The target, a DUF1904 domain-containing protein from Fictibacillus arsenicus: MPFIRFTGFNRETLEIFAPSLIEKIATIANIQKDTIKLELHKTEPLTQSPPSIEILIFPRDQQTFDSLSSLIYEILSKYGYTNVHIFFQLLSPLLYYKNGVSIDESIYFKKFNS

The starting antibody Fv: VH: EVQLVESGGGLVQPGGSLRLSCAASGFTFSKYDMSWVRQAPGKGPEWVANILRAPSNIHYVDSVKGRFTISRDNAKNSLYLQMNSLRAEDTAVYYCARQTHAVWYLDYWGQGTLVTVSS VL: DIQMTQSPSSLSASVGDRVTVTCRASEFVYNDLNWYQQKPGKAPKVLIYAANFLQSGVPSRFSGSGSGTDFTLTISSLQPEDFATYYCQQDLTISGTFGQGTKLEIK

The site is mostly helical. One stretch presents P19, S20, E23, K24, T27 and I28, and another runs from Q63 through D66, S67, S70, L71 and E74 to K78 and Y79. Antibody residues are marked VH or VL and numbered sequentially along each chain; unmarked residues belong to the target. Every structure and binding outcome here comes from prediction, not measurement. Each design is compared with the baseline, the best one so far.

The first design combines VH W104Q with VL A50Q and D91K. The tryptophan of CDR-H3 lies against K24 and T27, the alanine meets K78, and the aspartate grazes K24. Introduced into the baseline, these swaps produce a large predicted loss in binding. No reliable complex emerges. Losing a broad ring and placing a positive charge near K24 are both plausible causes.

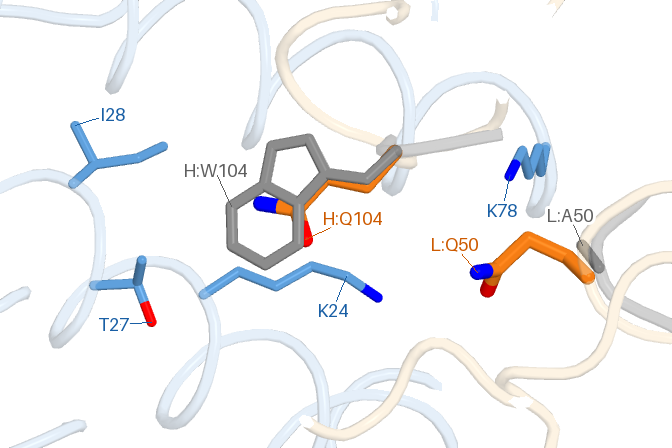
VH W104Q and VL A50Q on the baseline pose near K24, T27, I28 and K78, with old side chains gray, new ones orange and target residues blue. The close-ups each come from a single predicted structure, whose polar contacts are dashed; a bond that most other predictions lack is treated as absent in the text.

VH H101S shrinks a histidine resting on S70, while VL I94V trims an isoleucine resting on T27. The pair keeps predicted affinity about the same, and the baseline stands. Valine still reaches T27, serine only brushes S70 and L71, and VH R53 lets go of D66. Neither position seems to need its full bulk.

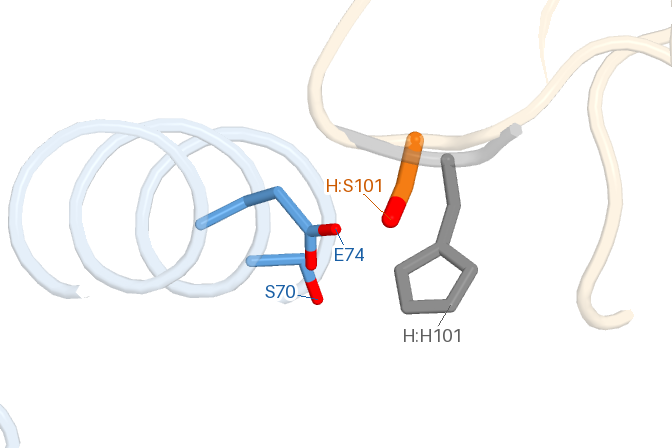
VH H101S beside S70 and E74.

VH R53T and VL D32S replace two charged residues. The arginine lies along D66 and S67, hydrogen-bonding to the D66 backbone, S67 and S70. The aspartate hydrogen-bonds to S20 and forms a salt bridge with K24. Introducing both swaps is expected to lower binding sharply. The model cannot place the antibody with confidence, perhaps because short, neutral replacements weaken its hold on both helical stretches at once.

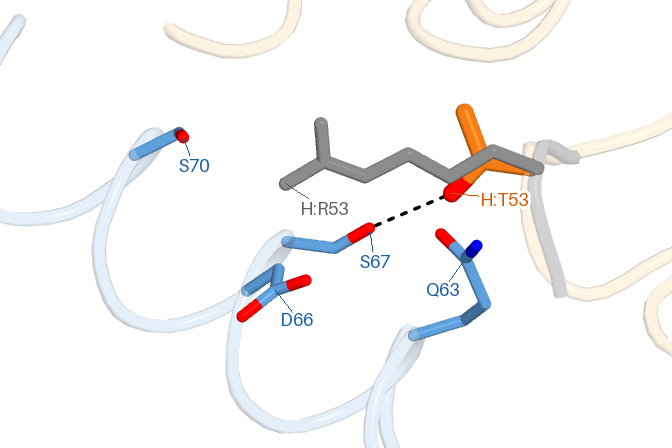
VH R53T near Q63, D66, S67 and S70.

VL D32P alters the same partner of S20 and K24. It comes with VH L52R, at a leucine just reaching I28, and VL Y49F, at a framework tyrosine against K78. Predicted binding is greatly reduced, with no dependable pose. Proline cannot form a salt bridge and constrains the loop, though the new arginine could also be responsible.

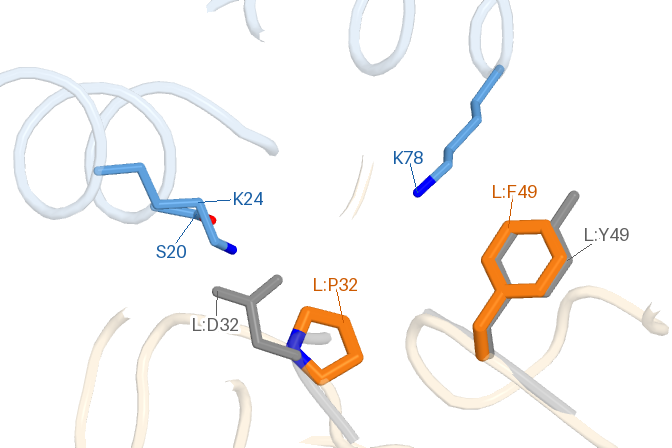
VL D32P and Y49F on the baseline pose near S20, K24 and K78.

VL D32E lengthens that acid, and VL Y30A removes a ring lying on P19. Incorporating them barely alters computed affinity, so neither is adopted. Glutamate keeps both the S20 hydrogen bond and the K24 salt bridge, suggesting that charge matters more than exact length. The alanine only skims S20, but VL F28 now covers P19 and the VH A102 backbone bonds to K24 and E74, which may compensate.

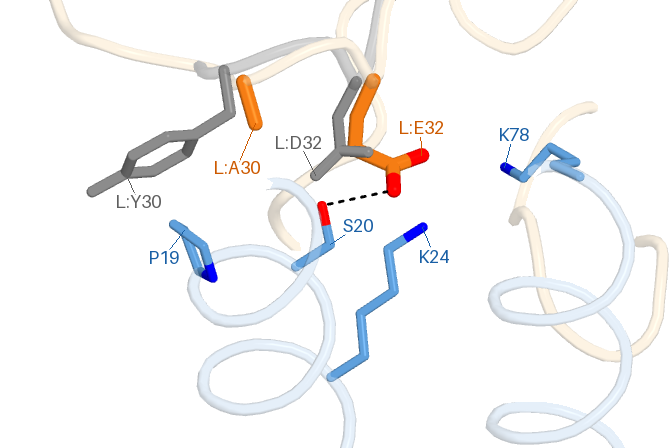
VL D32E and Y30A near P19, S20, K24 and K78.

VL D32Q and D91Q turn the two acids near K24 into amides, while VH W104I replaces the ring over K24 and T27. Together they produce a large loss in predicted binding. The pose becomes uncertain. All three change the surroundings of one lysine, which probably prefers negative charge near its tip and a flat surface along its stem.

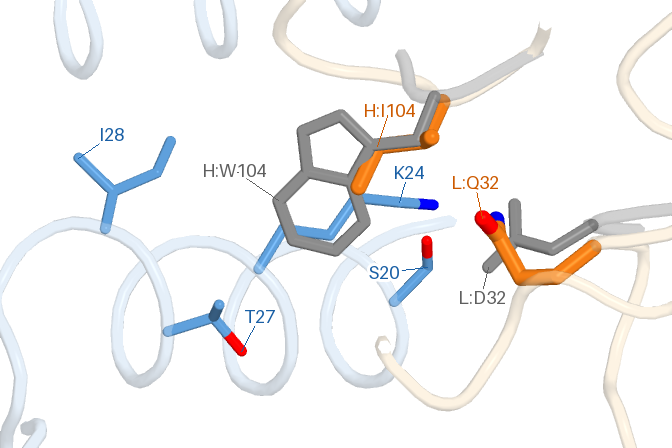
VL D32Q and VH W104I on the baseline pose near S20, K24, T27 and I28.

VH A102G removes a methyl group touching L71, VL Y30E replaces the ring on P19, and VL G96R enlarges a residue with no lasting target contact. This combination lowers modelled affinity steeply. With no trustworthy structure to inspect, the cause remains open.

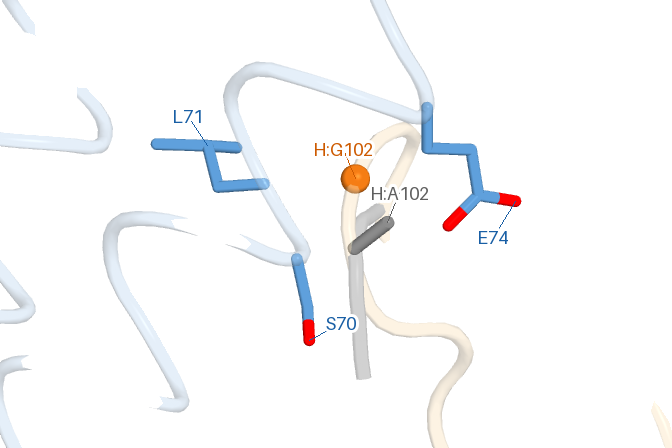
VH A102G near S70, L71 and E74.

VH R53A strips away the side chain that engages D66, S67 and S70, and VH V103I extends a valine at the fringe of E74 and K78. Introducing them is predicted to lower binding. Isoleucine sits against E74 and K78, and the backbones of VH 102 and 103 both bond to E74, but the alanine merely grazes Q63 and S67. The lost arginine network probably outweighs these additions.

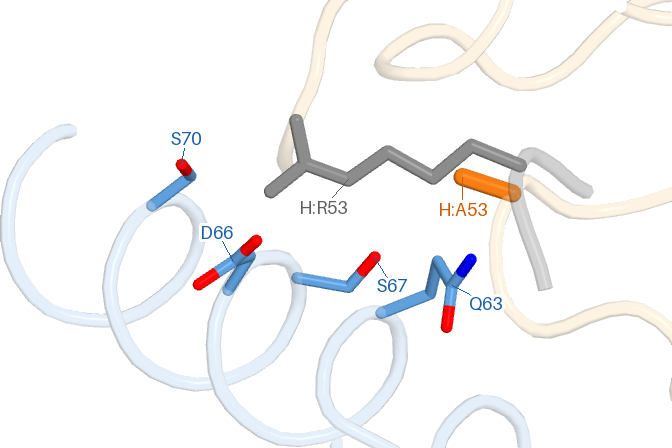
VH R53A near Q63, D66, S67 and S70.

The next design carries VH N57G with VL D91G and L92Q. The asparagine hydrogen-bonds to the backbone of T27 and I28, the aspartate lies at the edge of K24, and the leucine covers S20 and E23. Binding is predicted to be much reduced, and no convincing complex forms. Two new glycines may loosen the loops as well as remove contacts.

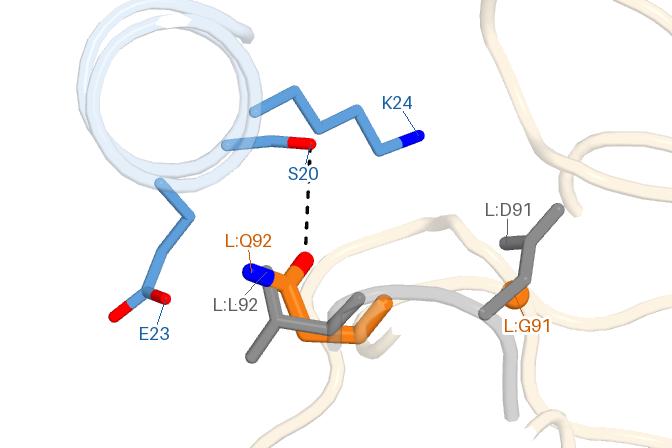
VL L92Q and D91G near S20, E23 and K24.

VH A54H enlarges an alanine against Q63. VL N31L replaces an asparagine lightly touching I16 and Y79, and VL D91E lengthens the acid near K24. Incorporating these swaps cuts expected affinity heavily and leaves the pose unresolved. Histidine may crowd Q63. All four replacements of VL D91 so far accompany large losses, even this conservative one, hinting at a structural role, although none is tested alone.

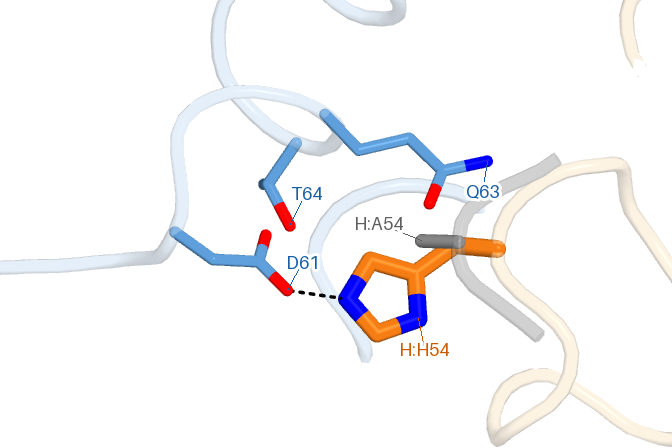
VH A54H near D61, Q63 and T64.

VH H101S, A102G and V103L reshape three consecutive CDR-H3 residues, which respectively meet S70, meet L71 and brush E74 and K78. They produce a predicted gain in binding, and this design becomes the baseline. The glycine and leucine backbones both hydrogen-bond to E74, and the leucine also rests against it. The serine makes only light contact, and VH R53 releases D66. A slimmer loop may present its backbone to the glutamate more easily, but the credit belongs to the set. Glycine at VH 102 is evidently acceptable in this company.

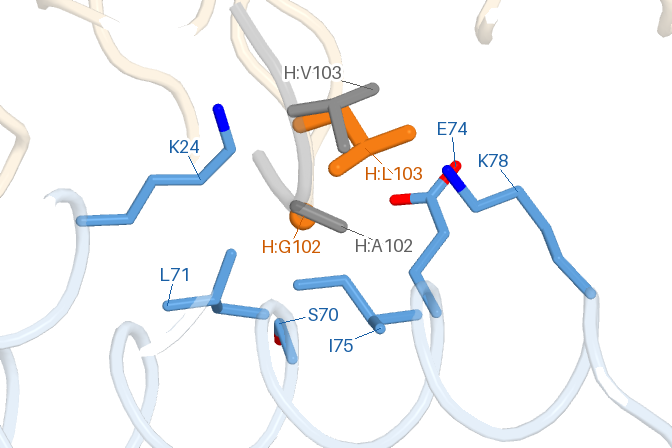
VH V103L and A102G near K24, S70, L71, E74, I75 and K78.

VH L103Q makes the new leucine on E74 polar. With it come VL D32F, at the partner of S20 and K24, and VL T93G, at a threonine skimming E23. Computed affinity falls a long way, and no pose is credible. A bulky ring replacing the salt bridge is a likely contributor.

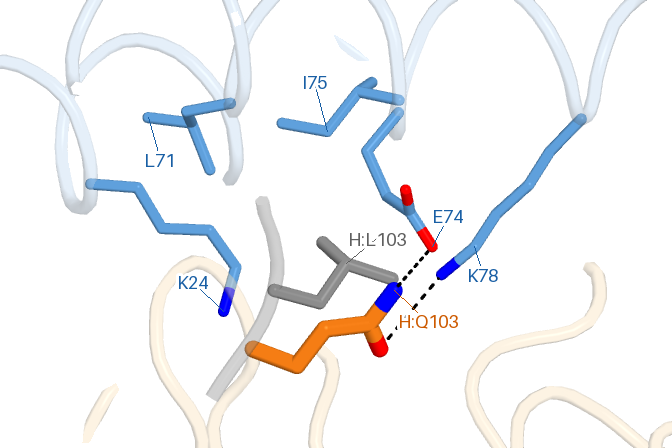
VH L103Q near K24, L71, E74, I75 and K78.

VL N31F replaces an asparagine that now hydrogen-bonds to Y79, and VL T93K replaces the threonine beside E23. Introducing both is expected to raise binding, and they enter the baseline. The phenylalanine nestles among F17, S20, I75 and K78, while the lysine lies along E23 and forms a salt bridge with it. A ring spanning a largely nonpolar patch between the helices and a newly paired charge could each help.

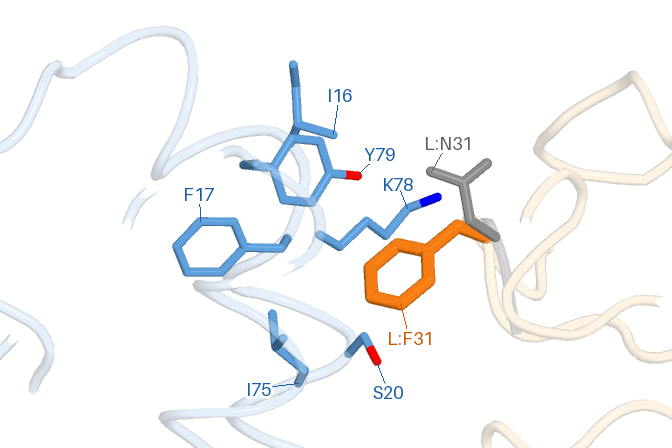
VL N31F among I16, F17, S20, I75, K78 and Y79.

VL N52D puts a charge on a residue hydrogen-bonded to K78. VH I58K and VL G96R alter positions without persistent target contacts. Predicted binding is essentially unchanged, so the baseline stays. The aspartate forms a salt bridge with K78, neither new basic residue engages the target, and VH A54 loses touch with Q63. An exposed salt bridge may add little over a hydrogen bond, or the other swaps may offset it.

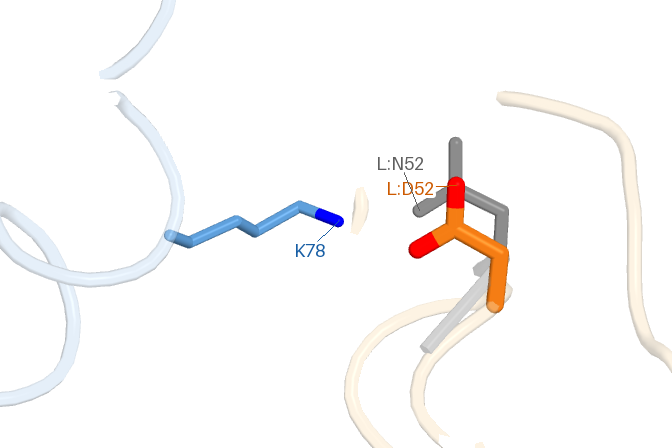
VL N52D beside K78.

VL N52D returns with VL F53I, at a ring lying on K78, and VH Q99S, at a residue that stays clear of the target. Incorporating these boosts predicted affinity, and all three are carried forward. The aspartate again pairs with K78, and isoleucine preserves the packing there. VH R53 trades its S67 hydrogen bond for a salt bridge with D66, and VH T100 bonds to E74 as the backbone bonds from VH 102 and 103 to that residue disappear. Since the K78 bridge brought no net gain before, this wider rearrangement may matter, possibly aided by the smaller VH 99.

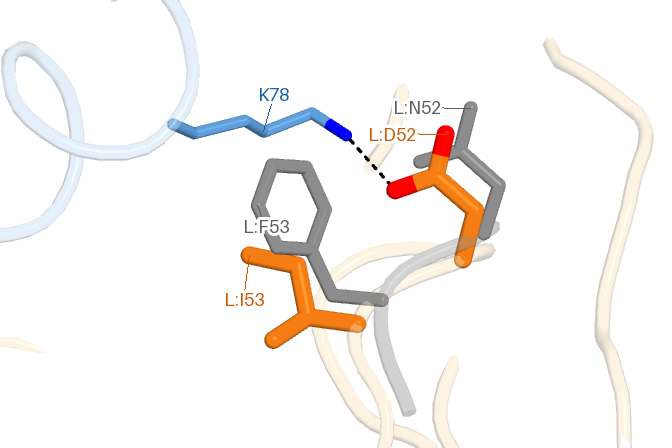
VL F53I and N52D beside K78.

VL F31I replaces the ring that now touches F17, S20, I75, K78 and Y79, and VL D32N neutralizes the partner of S20 and K24. The pair produces a loss in modelled binding. Isoleucine reaches only K78, and VL A50 no longer lies against that lysine. Asparagine keeps the S20 hydrogen bond but not the salt bridge. A new bond from the VH G102 backbone to K24 apparently cannot repay the lost packing and charge.

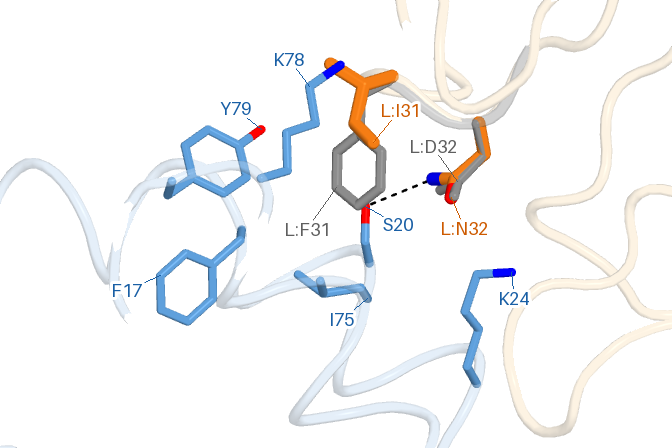
VL F31I and D32N near F17, S20, K24, I75, K78 and Y79.

VL A50D changes an alanine that touches K78 and bonds to it through its backbone. VH T100S trims the threonine bonded to E74, and VH H59L replaces a histidine grazing T27. These swaps greatly lower predicted affinity, leaving no well-defined complex. An acid near lysine looks attractive, but here it may be cramped or repelled by VL D52; the other swaps could equally contribute.

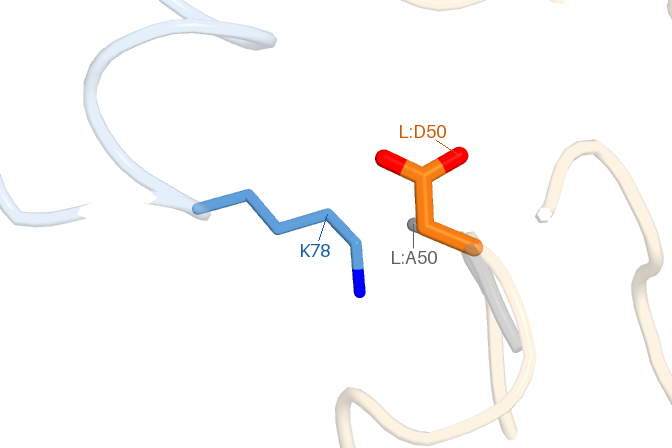
VL A50D on the baseline pose beside K78.

The best design overall carries VH Q99S, H101S, A102G and V103L with VL N31F, N52D, F53I and T93K. Its interface is confidently modelled, and it is predicted to bind far better than the start.

Its sequence: VH: EVQLVESGGGLVQPGGSLRLSCAASGFTFSKYDMSWVRQAPGKGPEWVANILRAPSNIHYVDSVKGRFTISRDNAKNSLYLQMNSLRAEDTAVYYCARSTSGLWYLDYWGQGTLVTVSS VL: DIQMTQSPSSLSASVGDRVTVTCRASEFVYFDLNWYQQKPGKAPKVLIYAADILQSGVPSRFSGSGSGTDFTLTISSLQPEDFATYYCQQDLKISGTFGQGTKLEIK

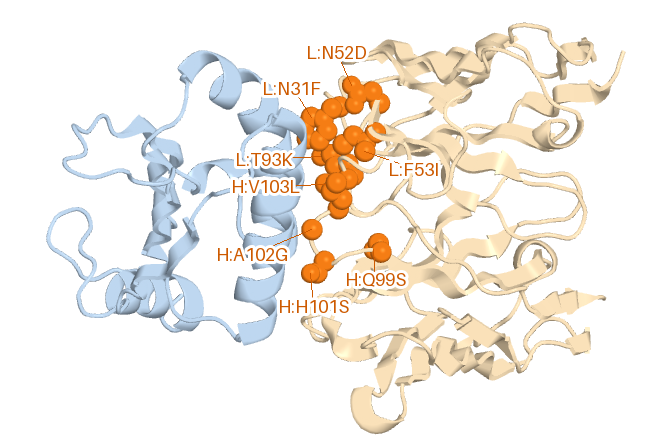
The final complex, with the target pale blue, the antibody pale orange and changed side chains as orange spheres.

The predictions favor a binder that grips both helical stretches and answers their charges: an acid at VL 32 for K24 and S20, arginine at VH 53 for D66, lysine at VL 93 for E23 and, less certainly, aspartate at VL 52 for K78. They favor phenylalanine at VL 31 for the patch around F17, I75 and Y79, tryptophan at VH 104 over K24, T27 and I28, and a slim CDR-H3 with hydrogen bonds for S70 and E74 and leucine at VH 103. VH N57 and VL L92 complete the hold along S20 to I28.

Designs fare poorly in the predictions when they remove the charge at VL 32 or VH 53, replace VH W104 or VL D91, or enlarge the alanines at VL 50 and VH 54. Because these swaps all come in combinations, each warning is an inference.